# Mutating a minibinder against a NifU N-terminal domain protein

Our target was the NIF system FeS cluster assembly NifU N-terminal domain-containing protein from Candidatus Paceibacterota.

Target sequence: MDDLYHEELLEAARNPHNKGQLPDADLSSPPATNSCGDSCHIFLKLSDDKRSISTLSWEGTGCVISTASLSLLSDHIRGKKVIEVLAWDEQTLLGWLGIESFSTARKKCLLLGLNTVQKLLAKT

Starting minibinder: SPAQDFIDQVRTVLRALPKRPPSEGRKREHRRRLNRLIRITRRLGRPSKRELDALYDELEALARQIF

Predicted starting complex, target first:
């Protein structure tokens, strides 16, 4: 881990964006958990042609990393094509944070939100 | 343009293809199919809405197979 806290990580965790339920969501996940004890519930609104994501909203509890990951995911996903989001991976998320790598345990925290979104999109 | 937007999406999937292992017949096949979609789109020039929908359907099906 970097010797310096990444300000983008801390800010996203302190002031998480797009947290909340979305009553008119086109897709919503069941609550998802990981072995670290993080949980999330994802709500998606799609574009009219259903090929892009209009909005991601989320609820959940978890560590700084999972909270920051969900916050950044909700910002970066806006307007993105479903196909593009299906191709996102750990390196995509690390790039948003400016981090080269995480430990195996922290990868689970990082990926909970993305994996949940990708499972939800794959069903459509 | 809509055709170029589609080609850009195919290129996004191409850049994200898994590397080794498992080697390589499968990755070459996926790459060949993705490149074929680019070639079809360029040959059409200005694909109709129906043609674009079919191309997106095929790209989506392939992406779900790859990822």
């Amino acid at each position: 881990m970097d010797d310096l806290y990444h300000e983008e990580l801390l800010e996203a965790a302190r002031n998480p964006h797009n947290k909340g339920q979305l009553p008119d969501a086109d897709l919503s996940s069941p609550p998802a958990t990981n072995s670290c004890g993080d949980s999330c519930h994802i709500f998606l609104k799609l574009s009219d042609d259903k090929r892009s994501i209009s909005t991601l909203s989320w609820e959940g509890t978890g560590c700084v990393i999972s909270t920051a990951s969900l916050s950044l995911l909700s910002d970066h996903i806006r307007g993105k094509k479903v196909i593009e989001v299906l191709a996102w991976d750990e390196q995509t998320l690390l790039g948003w944070l400016g981090i080269e790598s995480f430990s195996t345990a922290r990868k689970k925290c990082l990926l909970l939100g993305l994996n949940t979104v990708q499972k939800l999109l794959a069903k459509t | 343009s809509p055709a170029q937007d589609f080609i850009d999406q195919v290129r996004t999937v191409l850049r994200a293809l898994p590397k080794r292992p498992p080697s390589e017949g499968r990755k070459r096949e996926h790459r060949r199919r993705l490149n074929r979609l680019i070639r079809i789109t360029r040959r059409l020039g200005r694909p109709s809405k129906r043609e674009l929908d079919a191309l997106y359907d095929e790209l989506e099906a392939l992406a779900r197979q790859i990822f």

Every structure and every statement about binding here comes from computation, and none from measurement.

## Step 1: R64S

We began with the starting design as our baseline and changed Arg64, in the binder's third helix, to serine. The baseline had no reliable placement on the target, so we could name no partner for the arginine. With R64S, the binder's engagement was predicted to be impaired. The mutant could not be placed either, which left no contacts to explain the loss, and we kept arginine.

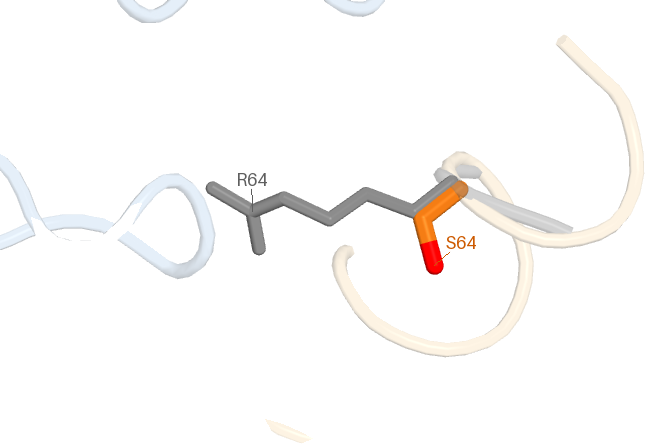
R64S with the old binder laid onto the new pose and no target residue near enough to draw, in a scheme where old side chains are gray, new ones orange and target residues blue. Throughout, dashed lines are the polar contacts of just the one model drawn; the text counts only contacts that most of the models share.

## Step 2: D57S

In the same helix, Asp57, also without known partners, became serine. Predicted affinity was about the same as the baseline's. The docking remained uncertain, so we could say only that the negative charge seemed dispensable at this stage. The baseline stood.

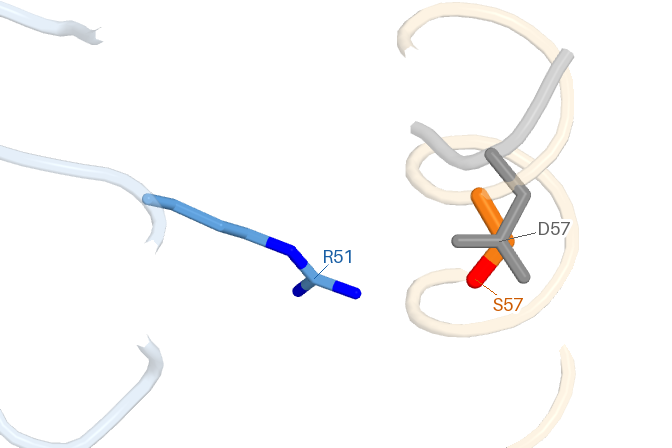
D57S, shown with the target's Arg51.

## Step 3: R11E and S48T

Next came a pair: a charge reversal at Arg11 in the binder's first helix, and an extra methyl group at Ser48 in a loop. Neither residue had an assignable contact. Together, the mutations left predicted affinity roughly as it was. We still had no trustworthy complex, and could not tell whether both were neutral or one offset the other. We did not keep the pair.

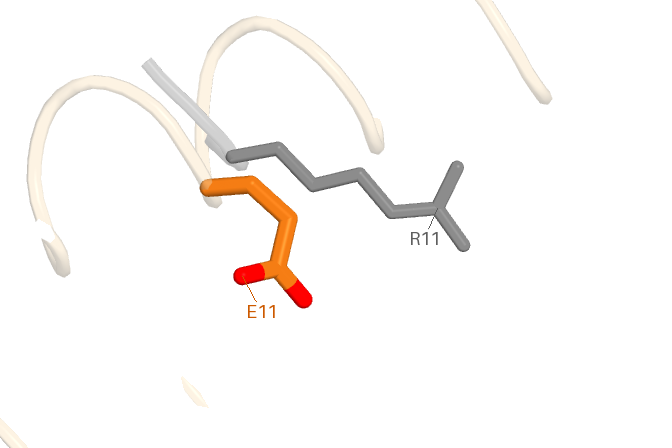
R11E, with no target residue close enough to appear.

## Step 4: A16I

Ala16, in the first helix and with no established partner, was replaced by the bulkier, branched isoleucine. On taking this mutation, the binder was expected to engage the target less well. Isoleucine needs more room and favors a helix less than alanine does, but without a dependable structure either explanation was a guess. Alanine stayed.

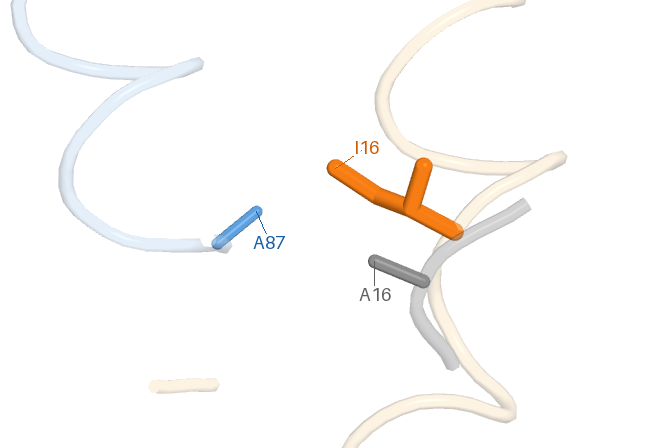
A16I, shown with the target's Ala87.

## Step 5: D57G

We returned to Asp57, whose surroundings were still undefined, and tried glycine. Predicted affinity decreased, and the binding mode stayed unresolved. Serine had removed the same charge at no apparent cost, so the likelier culprit was glycine's flexibility, which tends to destabilize a helix. The mutation was dropped.

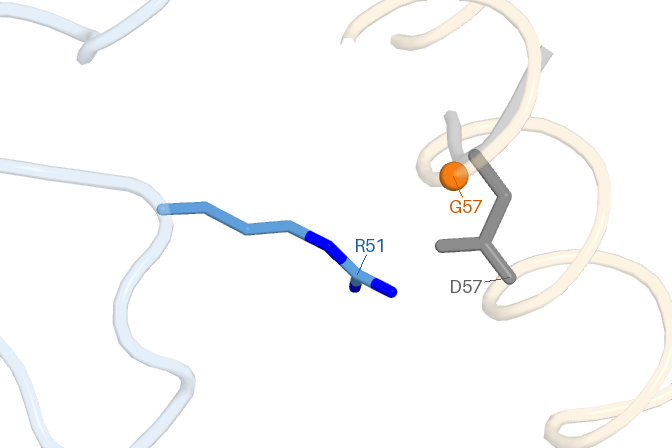
D57G, shown with the target's Arg51.

## Step 6: Q9A

Gln9, in the first helix, had no contacts we could trust, and here it was trimmed to alanine. This weakened predicted affinity. Alanine suits helices, so the missing length or amide may have mattered, although the mutant gave no reliable arrangement in which to check. We retained glutamine.

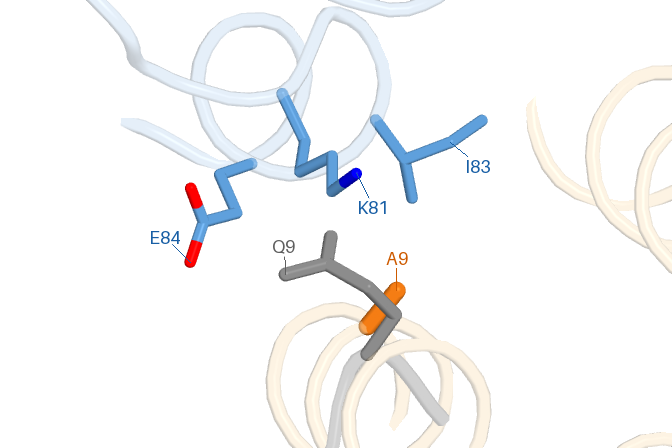
Q9A, shown with the target's Lys81, Ile83 and Glu84.

## Step 7: Q4M

Near the start of that helix, Gln4, likewise without defined partners, became methionine. The binder's engagement was predicted to be largely preserved. Met4 made no consistent contact with the target, which may be why a more hydrophobic side chain bought nothing. The baseline was unchanged.

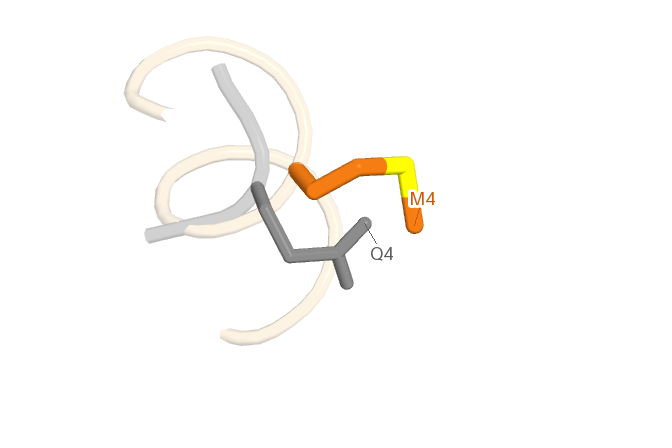
Q4M, with no target residue within drawing range.

## Step 8: E60D

Back in the third helix, we shortened Glu60 to aspartate, again with no firm picture of what it touched. Computed affinity fell relative to the baseline, and the mutant's position on the target was just as uncertain. The charge was the same, so shorter reach or aspartate's poorer fit to a helix were plausible causes. We discarded it.

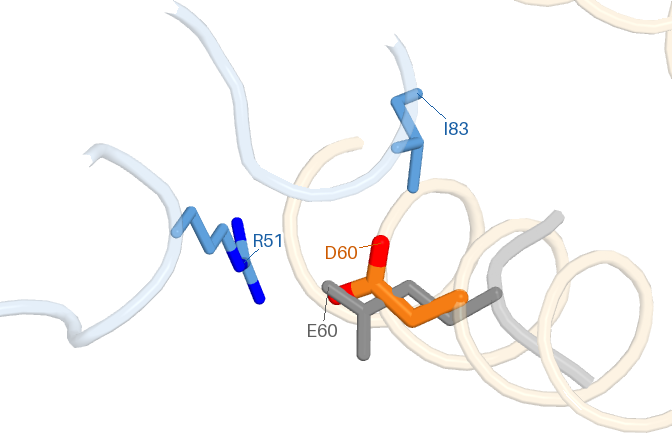
E60D, shown with the target's Arg51 and Ile83.

## Step 9: P22M

Pro22 sat in the loop after the binder's first helix, with no identifiable partner, and it became methionine. This improved predicted affinity, and the binder now had a credible placement on the target. Yet Met22 itself made no lasting contact, so its contacts did not explain the gain. Removing proline's backbone constraint may have let the loop or the helices settle differently. P22M became the baseline.

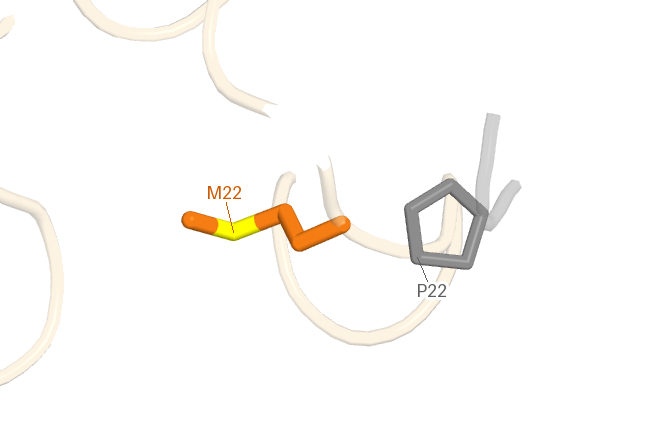
P22M with the old binder laid onto the new pose, and no target residue near enough to draw.

## Step 10: E51Q

The binder's Glu51, early in the third helix, had no regular contact with the target, and we neutralized it to glutamine. With this mutation, engagement was expected to stay about the same. Gln51 also kept clear of the target, so the charge probably counted for little. We stayed with glutamate.

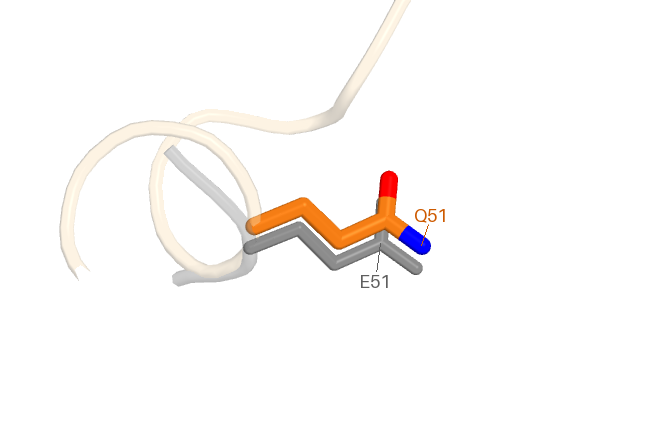
E51Q in the binder, with no target residue close enough to show.

## Step 11: L59Y

Leu59, in the third helix, rested against the target's Ile83, and we exchanged it for tyrosine. Predicted affinity dropped sharply, and the binder lost its well-defined placement. Leucine against isoleucine is a natural hydrophobic pairing, and a larger, rigid ring with a polar tip probably did not fit that space. Leucine was kept.

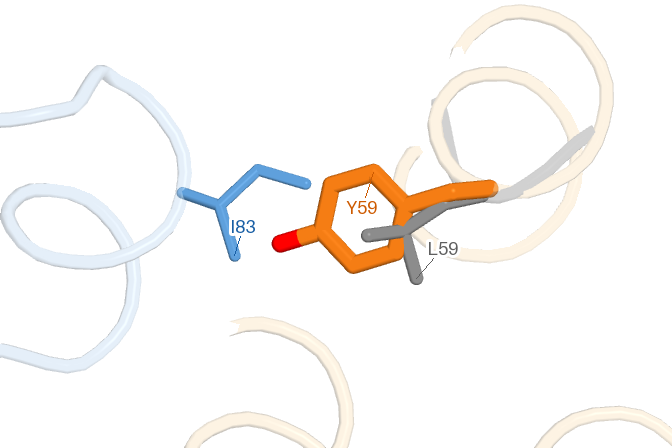
L59Y, with the variant laid onto the earlier design's pose and the target's Ile83 drawn.

## Step 12: K19Y

Lys19, at the end of the binder's first helix, formed a salt bridge with the target's Asp89. Here too we tried tyrosine. The mutation weakened predicted affinity, and the complex could no longer be modelled reliably. Tyrosine cannot form that salt bridge, but it also brings a bulky ring, and this step could not separate the two effects. We kept lysine.

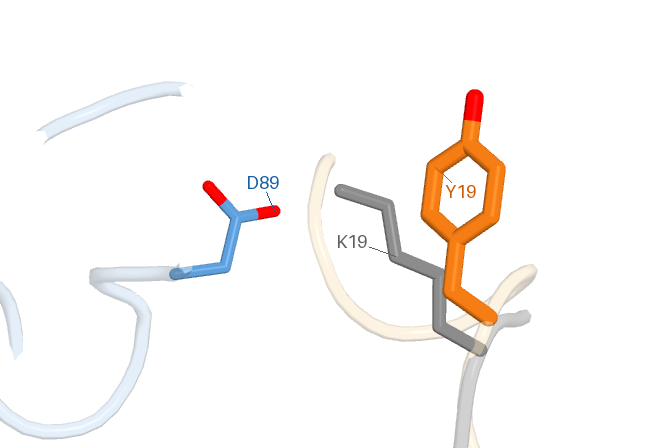
K19Y, shown with the target's Asp89.

## Step 13: R11E and V13A

Two mutations went into the first helix together. Arg11, which had no persistent target contact, became glutamate, and Val13, which only grazed the target's Ile83, became alanine. With both, the binder's engagement was predicted to be enhanced.

Glu11 stayed away from the target and Ala13 still just brushed Ile83, but the binder's Thr12 now leaned on that isoleucine. Perhaps the helix had seated itself a little differently. R11E had been tried before only with another partner and on another baseline, so neither mutation could take the credit alone. Both were carried forward.

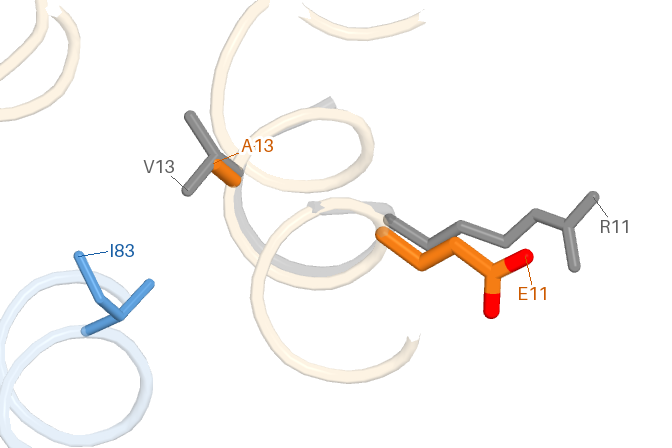
V13A and R11E, shown with the target's Ile83.

## Step 14: E60F

In this baseline, Glu60 made no sustained contact with the target, and we replaced it with phenylalanine. Predicted affinity increased greatly. Phe60 lay against the target's Arg51, Val82 and Ile83, and the binder's Gln9 gained a contact with Ile83 as well.

Why might that suit this site? Valine and isoleucine offer nonpolar surface, and so does the long stem of an arginine. An aromatic ring can cover such a patch, whereas a carboxylate is costly to bury there. That reading also fitted the earlier aspartate, which offered even less nonpolar surface than glutamate. E60F joined the baseline.

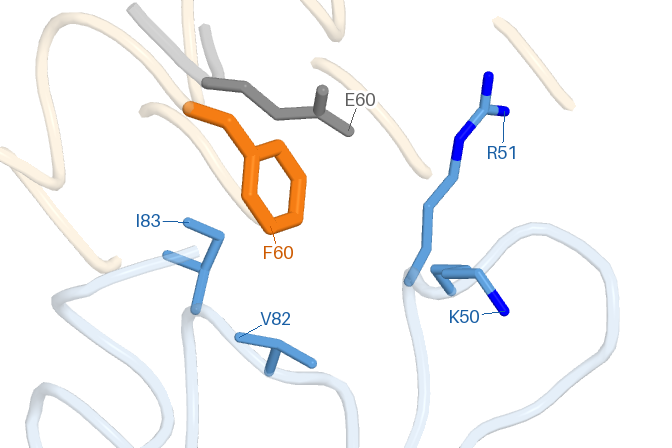
E60F, shown with the target's Lys50, Arg51, Val82 and Ile83.

## Step 15: Q9S and Y56E

The binder's Gln9 lay across the target's Lys81 and Ile83, while Tyr56, in the third helix, rested on the target's Arg51. We made them serine and glutamate, respectively. The pair severely weakened predicted affinity.

Ser9 formed a hydrogen bond to Lys81 but no longer reached Ile83. Glu56 still touched Arg51, though no salt bridge appeared. Lost surface coverage was a likely cause, and the earlier Q9A result also argued against shortening position 9. Still, we could not divide the damage between the two mutations, and we kept neither.

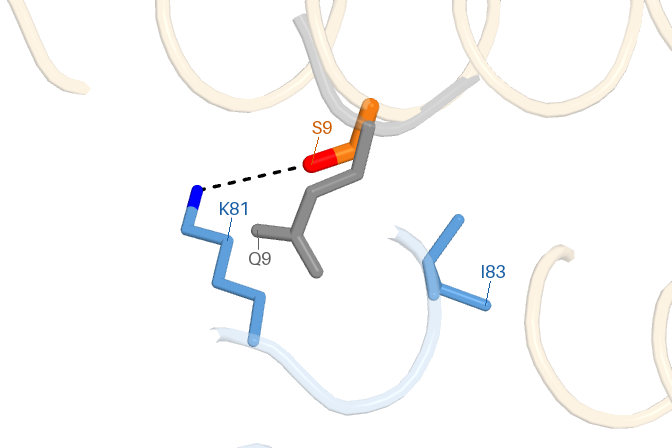
Q9S, shown with the target's Lys81 and Ile83.

## Step 16: D53A

Asp53, in the binder's third helix, made a salt bridge with the target's Arg51, and it became alanine. Engagement was predicted to be essentially preserved, although Ala53 only skimmed the arginine. Salt bridges exposed to water often add little, and Tyr56 and Phe60 may have held Arg51 well enough. With nothing gained, the baseline stood.

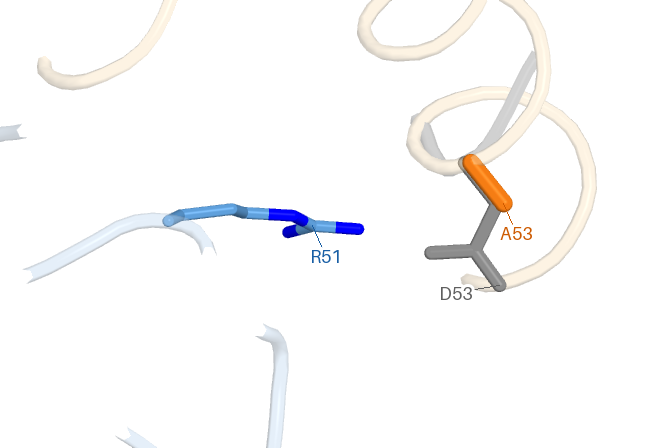
D53A, shown with the target's Arg51.

## Step 17: K19H

We revisited Lys19, still paired with the target's Asp89, this time with histidine. Predicted affinity was about maintained, even though His19 had no stable contact with the target. So the salt bridge appeared dispensable, at least in this baseline. Tyrosine's earlier cost may have come from its bulk, or from being tried in a more fragile design. Lysine remained.

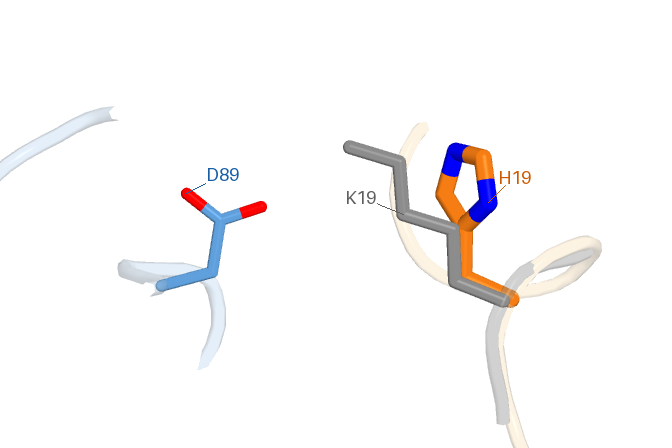
K19H, shown with the target's Asp89.

## Step 18: F67M

Phe67, the binder's C-terminal residue, sat against the target's Leu86 and Ala87, and we changed it to methionine. This lowered predicted affinity. Met67 touched the same residues, so the identity of its partners did not explain the loss. A broad, rigid ring may simply cover that patch better than a flexible chain. We kept phenylalanine.

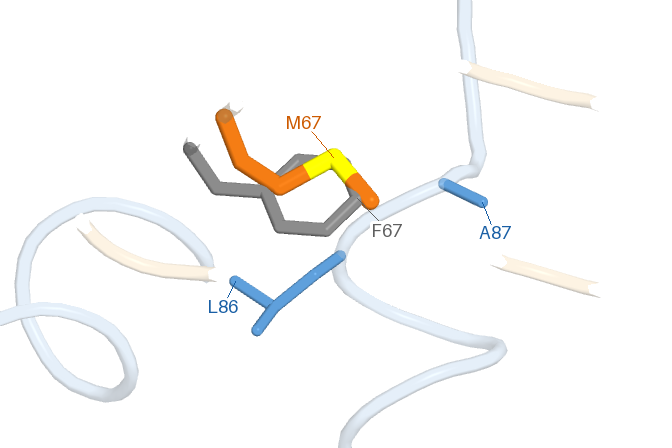
F67M, shown with the target's Leu86 and Ala87.

## The design with R11E, V13A, P22M and E60F

The best design overall was the one from step 14. It was predicted to bind far better than the starting design, with a confidently modelled interface.

Final sequence: SPAQDFIDQVETALRALPKRPMSEGRKREHRRRLNRLIRITRRLGRPSKRELDALYDELFALARQIF

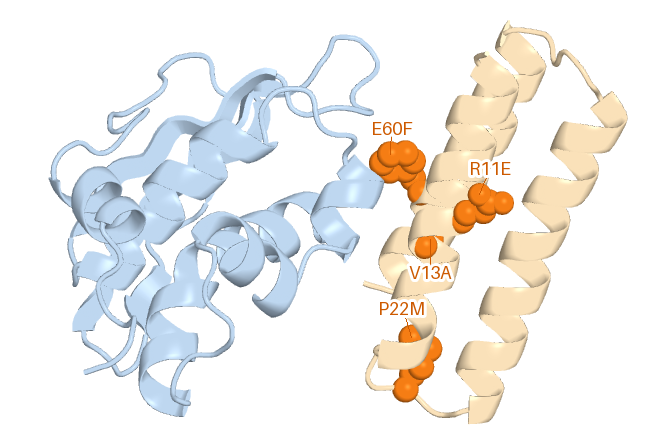
The whole final complex, with the target pale blue, the binder pale orange and the side chains that differ from the start as orange spheres.

## What this target wants from a binder

The predictions favored nonpolar coverage of the target's helical stretch from Val82 to Ala87, centered on Ile83. The binder's Gln9, Thr12, Leu59 and Phe60 all converged on that isoleucine. They favored an aromatic ring over an acid at position 60, leucine over tyrosine at 59, and phenylalanine over methionine at 67, against the target's Leu86 and Ala87.

Around that core, the predictions favored keeping a long side chain at binder position 9, a small one at 16 beside the target's Ala87, and arginine at 64, which in the final model touched the target's Thr124 and hydrogen-bonded to its backbone. Those preferences rested largely on early, uncertain models. Tyr56, against the target's Arg51, also looked worth keeping, though it was never tested alone. Methionine at 22 and the pair of Glu11 and Ala13 seemed to help indirectly.

The salt bridges from the binder's Lys19 and Asp53 could each be lost with little predicted cost. What the predictions advised against was glycine at 57 within the helix, tyrosine at 19 or 59, and giving up side chains that covered the target's nonpolar surface.